Scientist: The target is a DUF493 domain-containing protein from an Acidobacteriota bacterium. How can a minibinder grip a site that mixes aromatic rings and exposed backbone with lysines and polar loops?

The target: MTKNQRDQLQESNTKSDKVELEFPLTYAFKVFVDPRTVKEESLYQLVISLLNRPDCVKNSATKSSKTGKYLSYTLNVALENRTEMENLYNAFKQLHGVKYLL

The starting binder: GPAYLNINDKIETIEDQADLIYEVLKAIKERASEMSEEEYREQLRRLIRGFENAVSKERWKKLRKVFREAFKKLGIDVSVLDN

Backbone model:
């Protein structure tokens, strides 16, 4: 093992790992949907079911597209860790009628 | 979070797709102050490539023009389309 390898390990430790997101936090999921197929209540129930915490969705908002053909739902969800965030993204992807996730 | 796009150019018209593109671009721009320049450009790139990969080459030629016009209207740097 070389001194360069040891020095790089020390440098990494001293730079303080910057976690892009520090949990717990409230995260804003934005879900673009066909409003004929995906209703806000379905998104609420999905999130509550996945996280198993009845008050995890702190609030939500809905915005229509200019033509009215799409809605965006913003769900502000209290997350305890990154795994919960990833699980929700994966679950949203599987809903029929979800067009885009941000 | 990972980008996800679920469209079908056999069912959705180019006008429908243009509407979705514009709304997603507005949402990305509204969040721009919450992300680094690199993250912002990556979000734009993911949307662009998502449509390019999901539609026919003929549809993509038309949608690329839609993206260009939307970028100009929203004040977004059109050079992102050139990669």
């Amino acid at each position: 093992m070389t001194k360069n390898q040891r020095d790089q390990l020390q440098e990494s430790n001293t730079k303080s790992d910057k976690v892009e997101l520090e949990f717990p936090l409230t995260y804003a999921f934005k879900v673009f949907v066909d409003p004929r197929t995906v209703k806000e209540e379905s998104l609420y129930q999905l999130v509550i079911s996945l996280l198993n915490r009845p008050d995890c969705v702190k609030n939500s908002a809905t915005k229509s597209s200019k033509t009215g053909k799409y809605l965006s739902y913003t769900l502000n969800v209290a997350l305890e860790n990154r795994t919960e965030m990833e699980n929700l993204y994966n679950a949203f992807k599987q809903l029929h009628g979800v067009k885009y996730l941000l | 979070g990972p980008a996800y796009l679920n469209i079908n150019d056999k069912i959705e018209t180019i006008e429908d797709q243009a509407d979705l593109i514009y709304e997603v671009l507005k949402a990305i721009k509204e969040r721009a102050s919450e992300m680094s320049e690199e993250e912002y450009r990556e979000q734009l790139r993911r949307l662009i490539r998502g449509f390019e990969n999901a539609v026919s080459k003929e549809r993509w030629k038309k949608l690329r023009k839609v993206f260009r016009e939307a970028f100009k209207k929203l004040g977004i740097d059109v050079s992102v389309l050139d990669n």

Colleague: It has to cover the oily patches while giving polar groups partners. All structures and outcomes here are model predictions, untested by experiment.

Scientist: In the binder's first helix, Asp19 hydrogen-bonds to the target's Ser65 and Thr67. Is aspartate 19 to asparagine tolerated without loss of affinity?

Colleague: No, predicted affinity falls. The binder shifts, and Asn19 keeps the Thr67 bond but loses Ser65. A charged carboxylate probably accepts this loop's hydrogen bonds better.

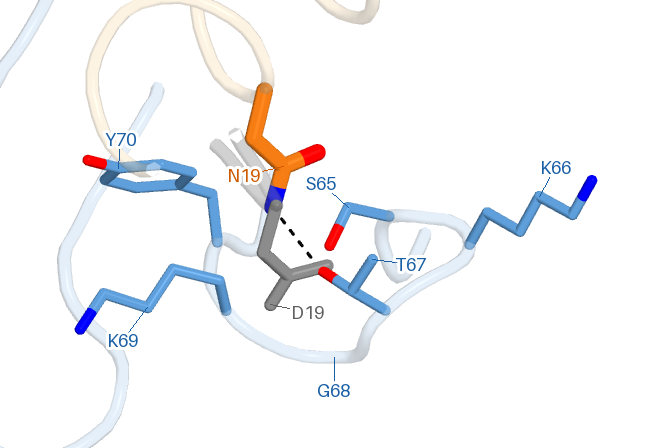
Aspartate 19 to asparagine beside target Ser65 to Tyr70, with the old side chain gray, the new orange and the target blue. Here and below, any dashes link polar atoms that lie close in one sampled model; the discussion ignores those that don't recur across predictions.

Scientist: Ala3, in the binder's strand, grazes the target's Tyr100. If I introduce alanine 3 to glycine, does binding go down?

Colleague: No, it is predicted to rise, so this mutant becomes the working design. Gly3 forms a backbone hydrogen bond with target Leu101. Removing the methyl may let the strands pair more closely.

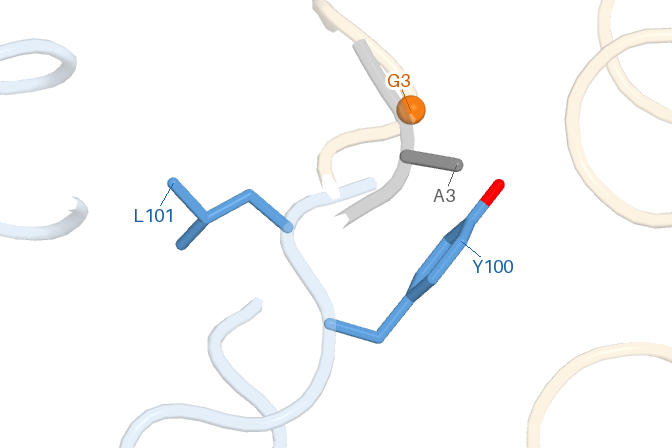
Alanine 3 to glycine beside target Tyr100 and Leu101.

Scientist: The binder's loop residue Glu12 forms a salt bridge with target Lys99. After glutamate 12 to aspartate, how well does it bind?

Colleague: Probably less well. The bridge survives, while contacts elsewhere rearrange. The shorter side chain may tug the binder out of place, but the contacts offer no clear explanation.

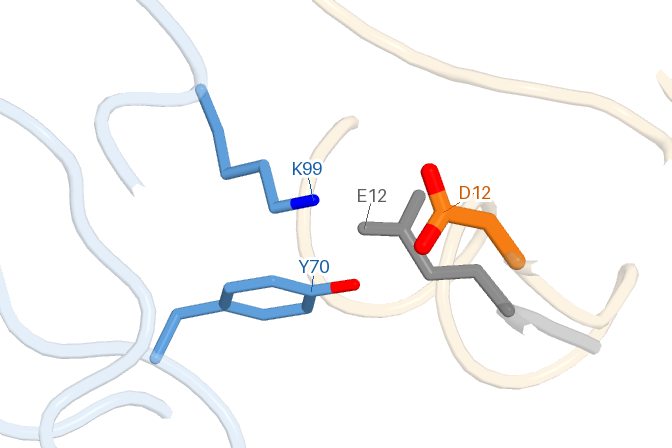
Glutamate 12 to aspartate near target Tyr70 and Lys99.

Scientist: Leu20, in the first helix, rests against the target's Phe32 and Tyr70. Suppose we mutate leucine 20 to alanine. What happens?

Colleague: Binding would probably weaken sharply. Ala20 reaches only Tyr70, and the salt bridge from binder Asp16 to target Lys69 disappears. A methyl likely leaves this hydrophobic space underfilled.

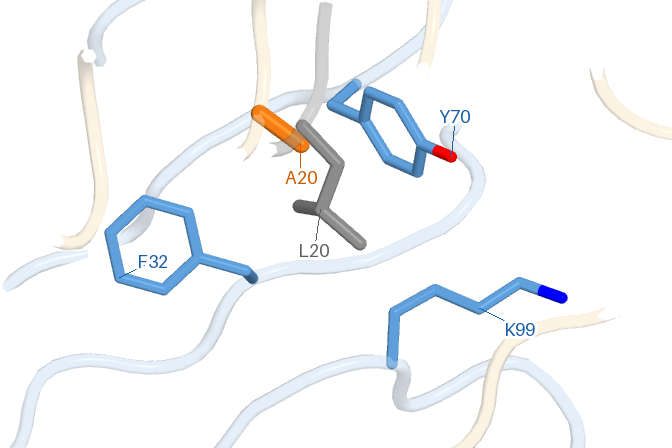
Leucine 20 to alanine near target Phe32, Tyr70 and Lys99.

Scientist: One turn along, Glu23 touches target Ser65 and hydrogen-bonds to the Lys66 backbone. Is glutamate 23 to phenylalanine tolerated?

Colleague: Yes, and predicted affinity even improves, so it joins Gly3 in the working design. The ring lies against target Phe32, Lys63 through Ser65, and Tyr70 through Ser72, while binder Leu20 gives up its Phe32 contact. Burying that broad surface probably outweighs the lost hydrogen bond.

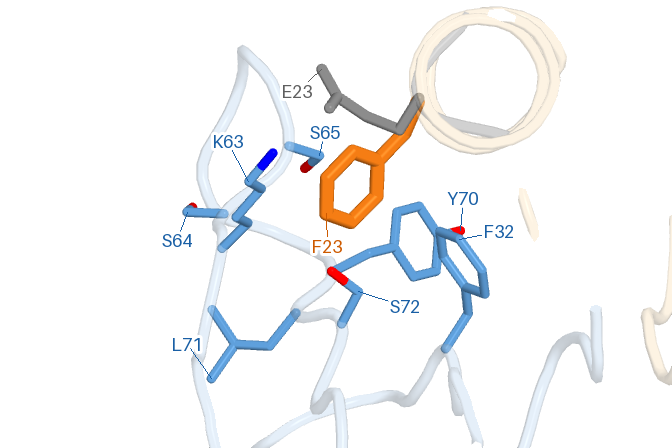
Glutamate 23 to phenylalanine among target Phe32, Lys63, Ser65, Tyr70 and Ser72.

Scientist: In the second helix, Glu39 only brushes target Asp17. If I introduce glutamate 39 to tyrosine, does binding drop?

Colleague: No, it holds steady in the model, and we keep Glu39. The tyrosine meets target Val19, probably too peripheral a contact to matter.

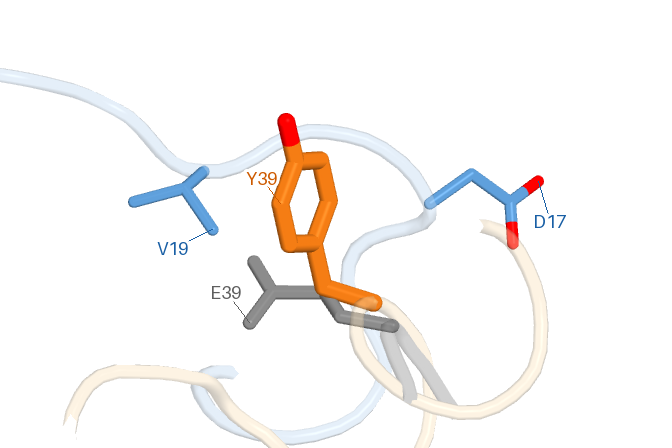
Glutamate 39 to tyrosine near target Asp17 and Val19.

Scientist: Asp19 now bonds to target Ser65 and Thr67, including backbone at Lys66 and Thr67. How well does the binder do after aspartate 19 to glutamate?

Colleague: Probably about as well, so Asp19 stays. The binder shifts, but glutamate retains those bonds, supporting the idea that the carboxylate matters more than its reach.

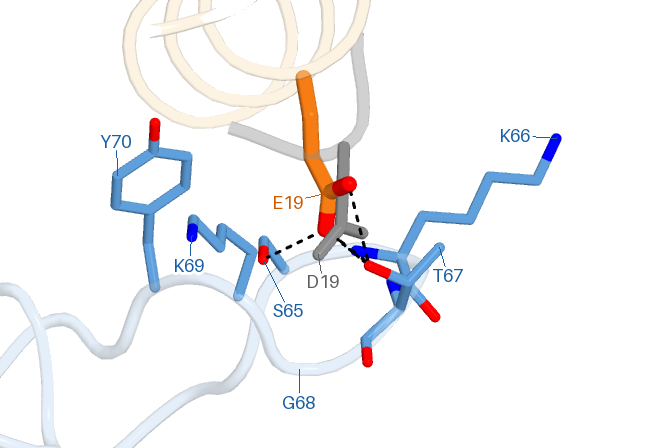
Aspartate 19 to glutamate beside target Ser65 to Tyr70.

Scientist: Suppose we mutate glutamate 39 to isoleucine, replacing that faint touch on target Asp17. What happens to binding?

Colleague: Probably little. Ile39 meets target Asn13, a polar partner that likely offers an oily side chain little reward.

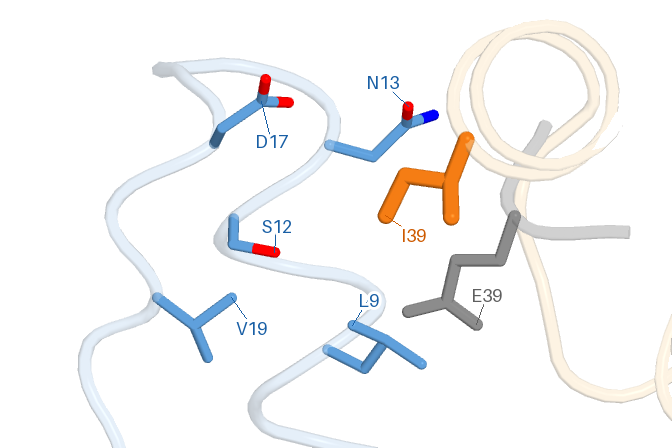
Glutamate 39 to isoleucine near target Asn13, Asp17 and Val19.

Scientist: Leu20 now leans on just Tyr70 of the target. Is leucine 20 to tyrosine tolerated?

Colleague: No, the model predicts a loss of affinity. Tyr20 keeps that contact and adds packing and a hydrogen bond to target Lys99, but binder Pro2 and Ala27 lose target Lys93 and Lys30, respectively. The ring may be too bulky to let the binder seat properly.

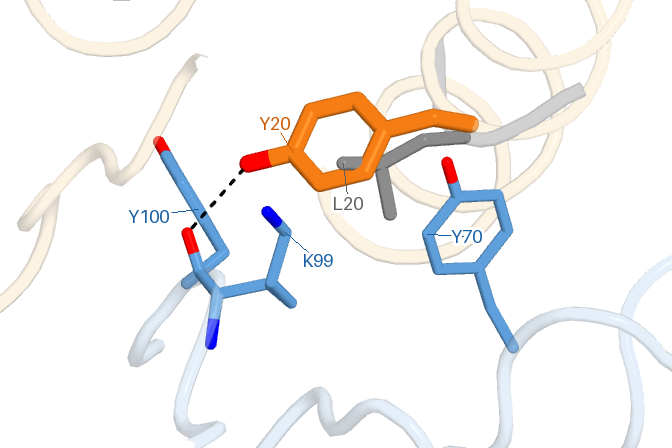
Leucine 20 to tyrosine near target Tyr70, Lys99 and Tyr100.

Scientist: Arg46, in the second helix, skims target Tyr100. If I introduce arginine 46 to threonine, does binding go down?

Colleague: No, predicted binding holds. Threonine makes similarly slight contact, suggesting that arginine's length and charge contribute little.

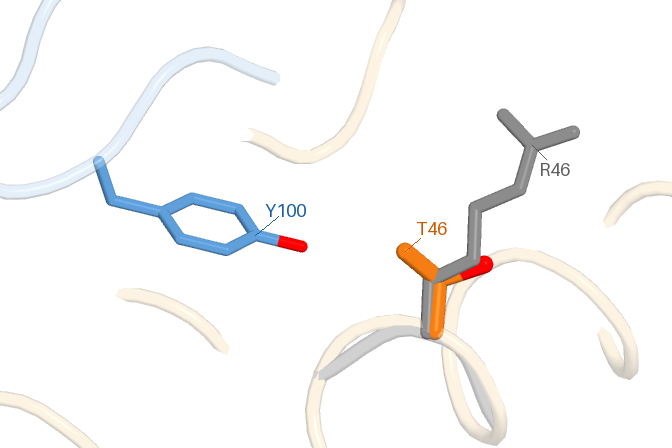
Arginine 46 to threonine near target Tyr100, with the old binder laid onto the new pose.

Scientist: Back to Asp19 and its hydrogen bonds with target Ser65 through Thr67. After aspartate 19 to tyrosine, how is binding?

Colleague: Probably weaker. Tyr19 rests on Thr67 but makes none of those bonds. An aromatic ring apparently cannot replace the carboxylate.

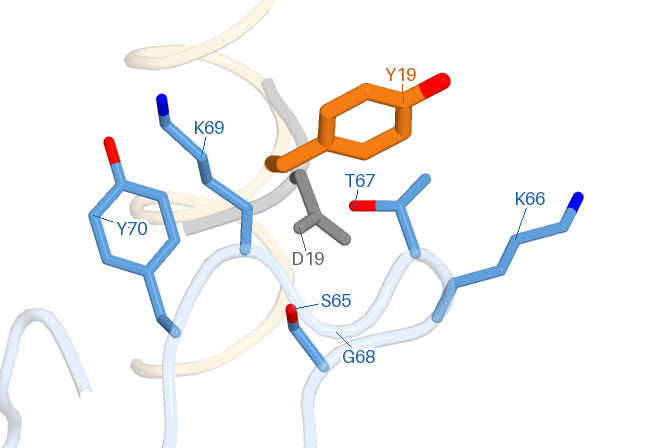
Aspartate 19 to tyrosine beside target Ser65 to Tyr70.

Scientist: Suppose the mutation is glutamate 39 to phenylalanine, where the glutamate scarcely reaches target Asp17. What follows?

Colleague: Probably little change in binding. Phe39 lies against Asp17, an unpromising partner for a hydrophobic ring.

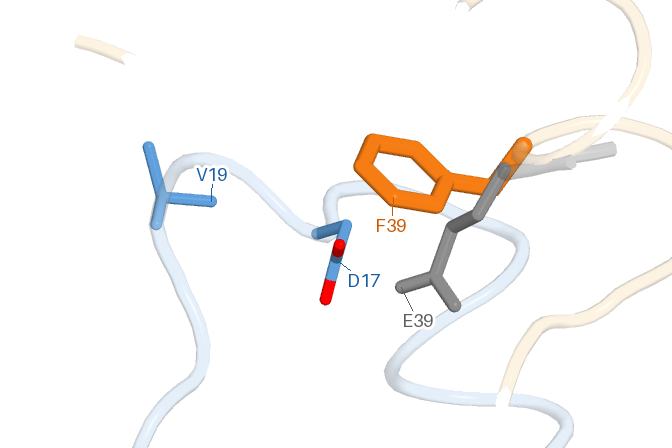
Glutamate 39 to phenylalanine near target Asp17 and Val19.

Scientist: Glu30, in the first helix, makes a salt bridge with target Lys63. Is glutamate 30 to aspartate tolerated?

Colleague: Yes, with predicted affinity essentially unchanged, though we keep Glu30. The shorter aspartate hardly reaches Lys63, so that bridge is probably worth little, perhaps because water competes for both charges.

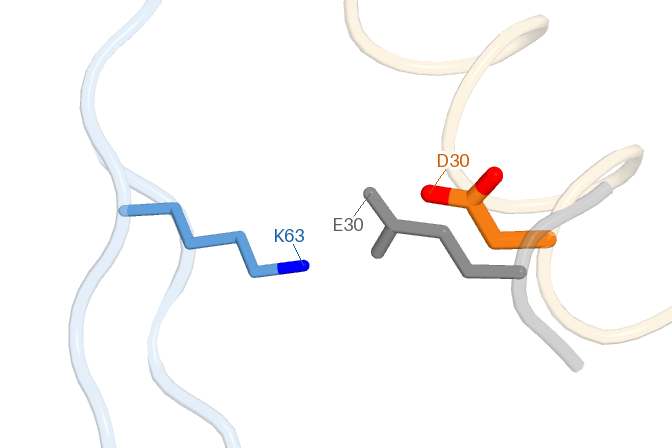
Glutamate 30 to aspartate near target Lys63.

Scientist: Nearby, Ile28 sits against target Leu102. If I introduce isoleucine 28 to threonine, does binding fall?

Colleague: No, it is expected to stay level. Thr28 mostly loses the contact, which suggests this bit of hydrophobic packing is dispensable.

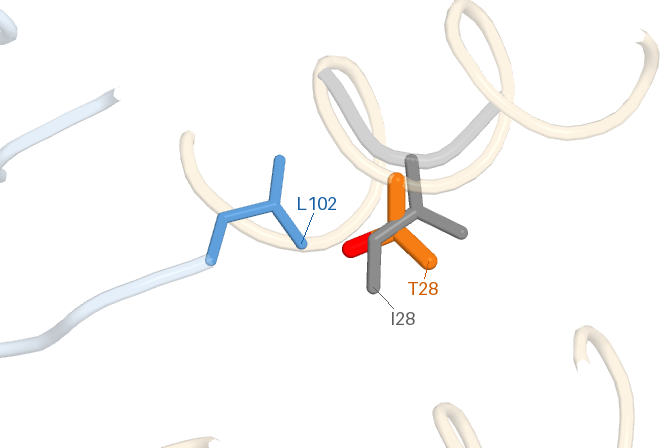
Isoleucine 28 to threonine near target Leu102.

Scientist: Glu42, in the second helix, has no stable contact with the target. How does the binder fare after glutamate 42 to asparagine?

Colleague: Probably about as before. Asn42 finds no lasting partner either, so the charge here seems unimportant.

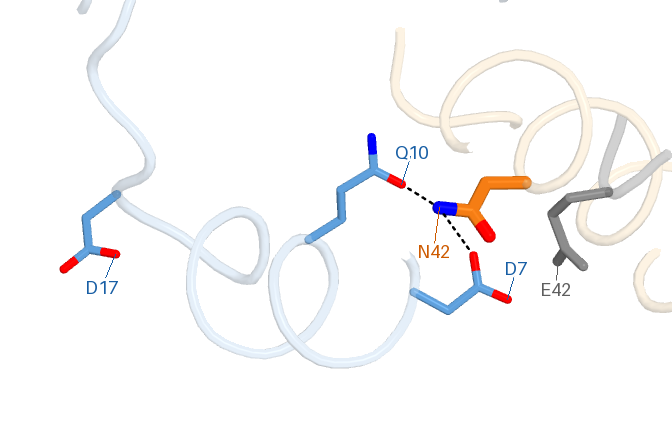
Glutamate 42 to asparagine, with target Asp7, Gln10 and Asp17.

Scientist: Suppose we trade the glancing contact with target Asp17 by mutating glutamate 39 to histidine. What would binding do?

Colleague: It would probably change little. His39 touches target Lys15 and hydrogen-bonds to its backbone. The varied partners of this position suggest a flexible stretch of target that offers no firm grip.

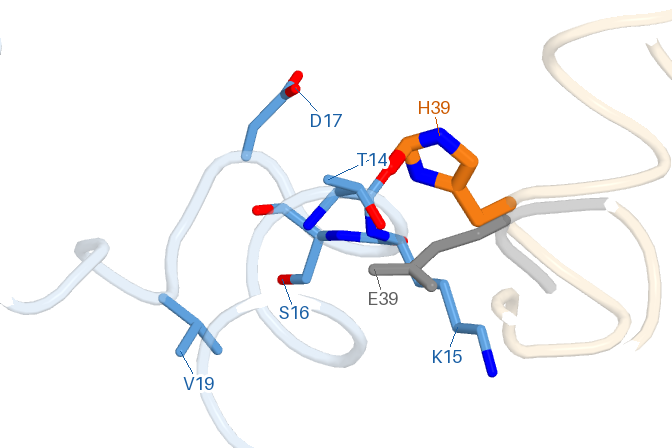
Glutamate 39 to histidine near target Lys15, Asp17 and Val19.

Scientist: Gln43, also in the second helix, lightly touches target Tyr100 and Leu102. Is glutamine 43 to asparagine tolerated?

Colleague: Yes, predicted affinity is about the same. Asn43 stays just as marginal, so the amide's reach probably matters little.

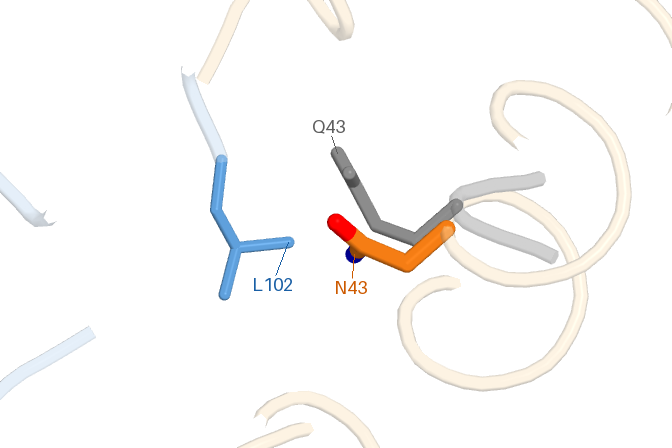
Glutamine 43 to asparagine near target Leu102.

Scientist: Which design comes out best overall?

Colleague: The one carrying alanine 3 to glycine and glutamate 23 to phenylalanine. It is predicted to bind far better than the start, with a confidently modelled interface.

Its sequence: GPGYLNINDKIETIEDQADLIYFVLKAIKERASEMSEEEYREQLRRLIRGFENAVSKERWKKLRKVFREAFKKLGIDVSVLDN

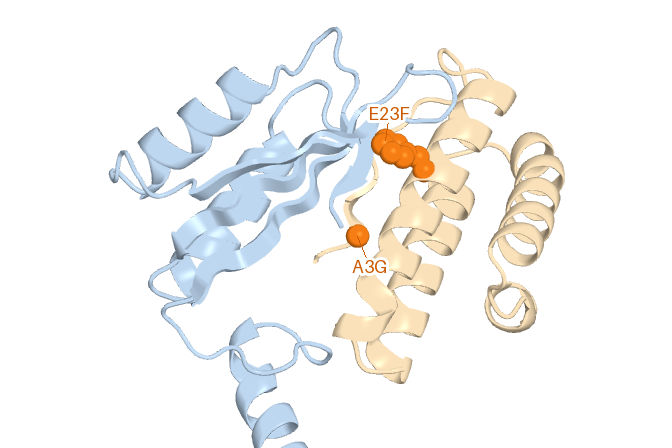
The final complex, with the target pale blue, the binder pale orange and the side chains that differ from the start as orange spheres.

Scientist: So what does this target want from a binder?

Colleague: The predictions favor a strand that pairs with target Lys99 and Leu101 through binder Gly3, Tyr4 and Asn6, with glycine preferred to alanine at 3. They also favor a helix carrying a carboxylate at 19 for the target's Ser65 to Thr67 loop, a medium hydrophobic side chain like leucine at 20, and phenylalanine at 23 against target Phe32 and Tyr70. Glutamate suits 12, opposite target Lys99. Binder Val24 and Leu47 cover target Tyr100, though no mutant probes them.

They argue against asparagine or tyrosine at 19, alanine or tyrosine at 20, and shortening Glu12. The mutations at binder positions 28, 30, 39, 42, 43 and 46 make little predicted difference, so an extra contact at the rim is no guarantee of tighter binding.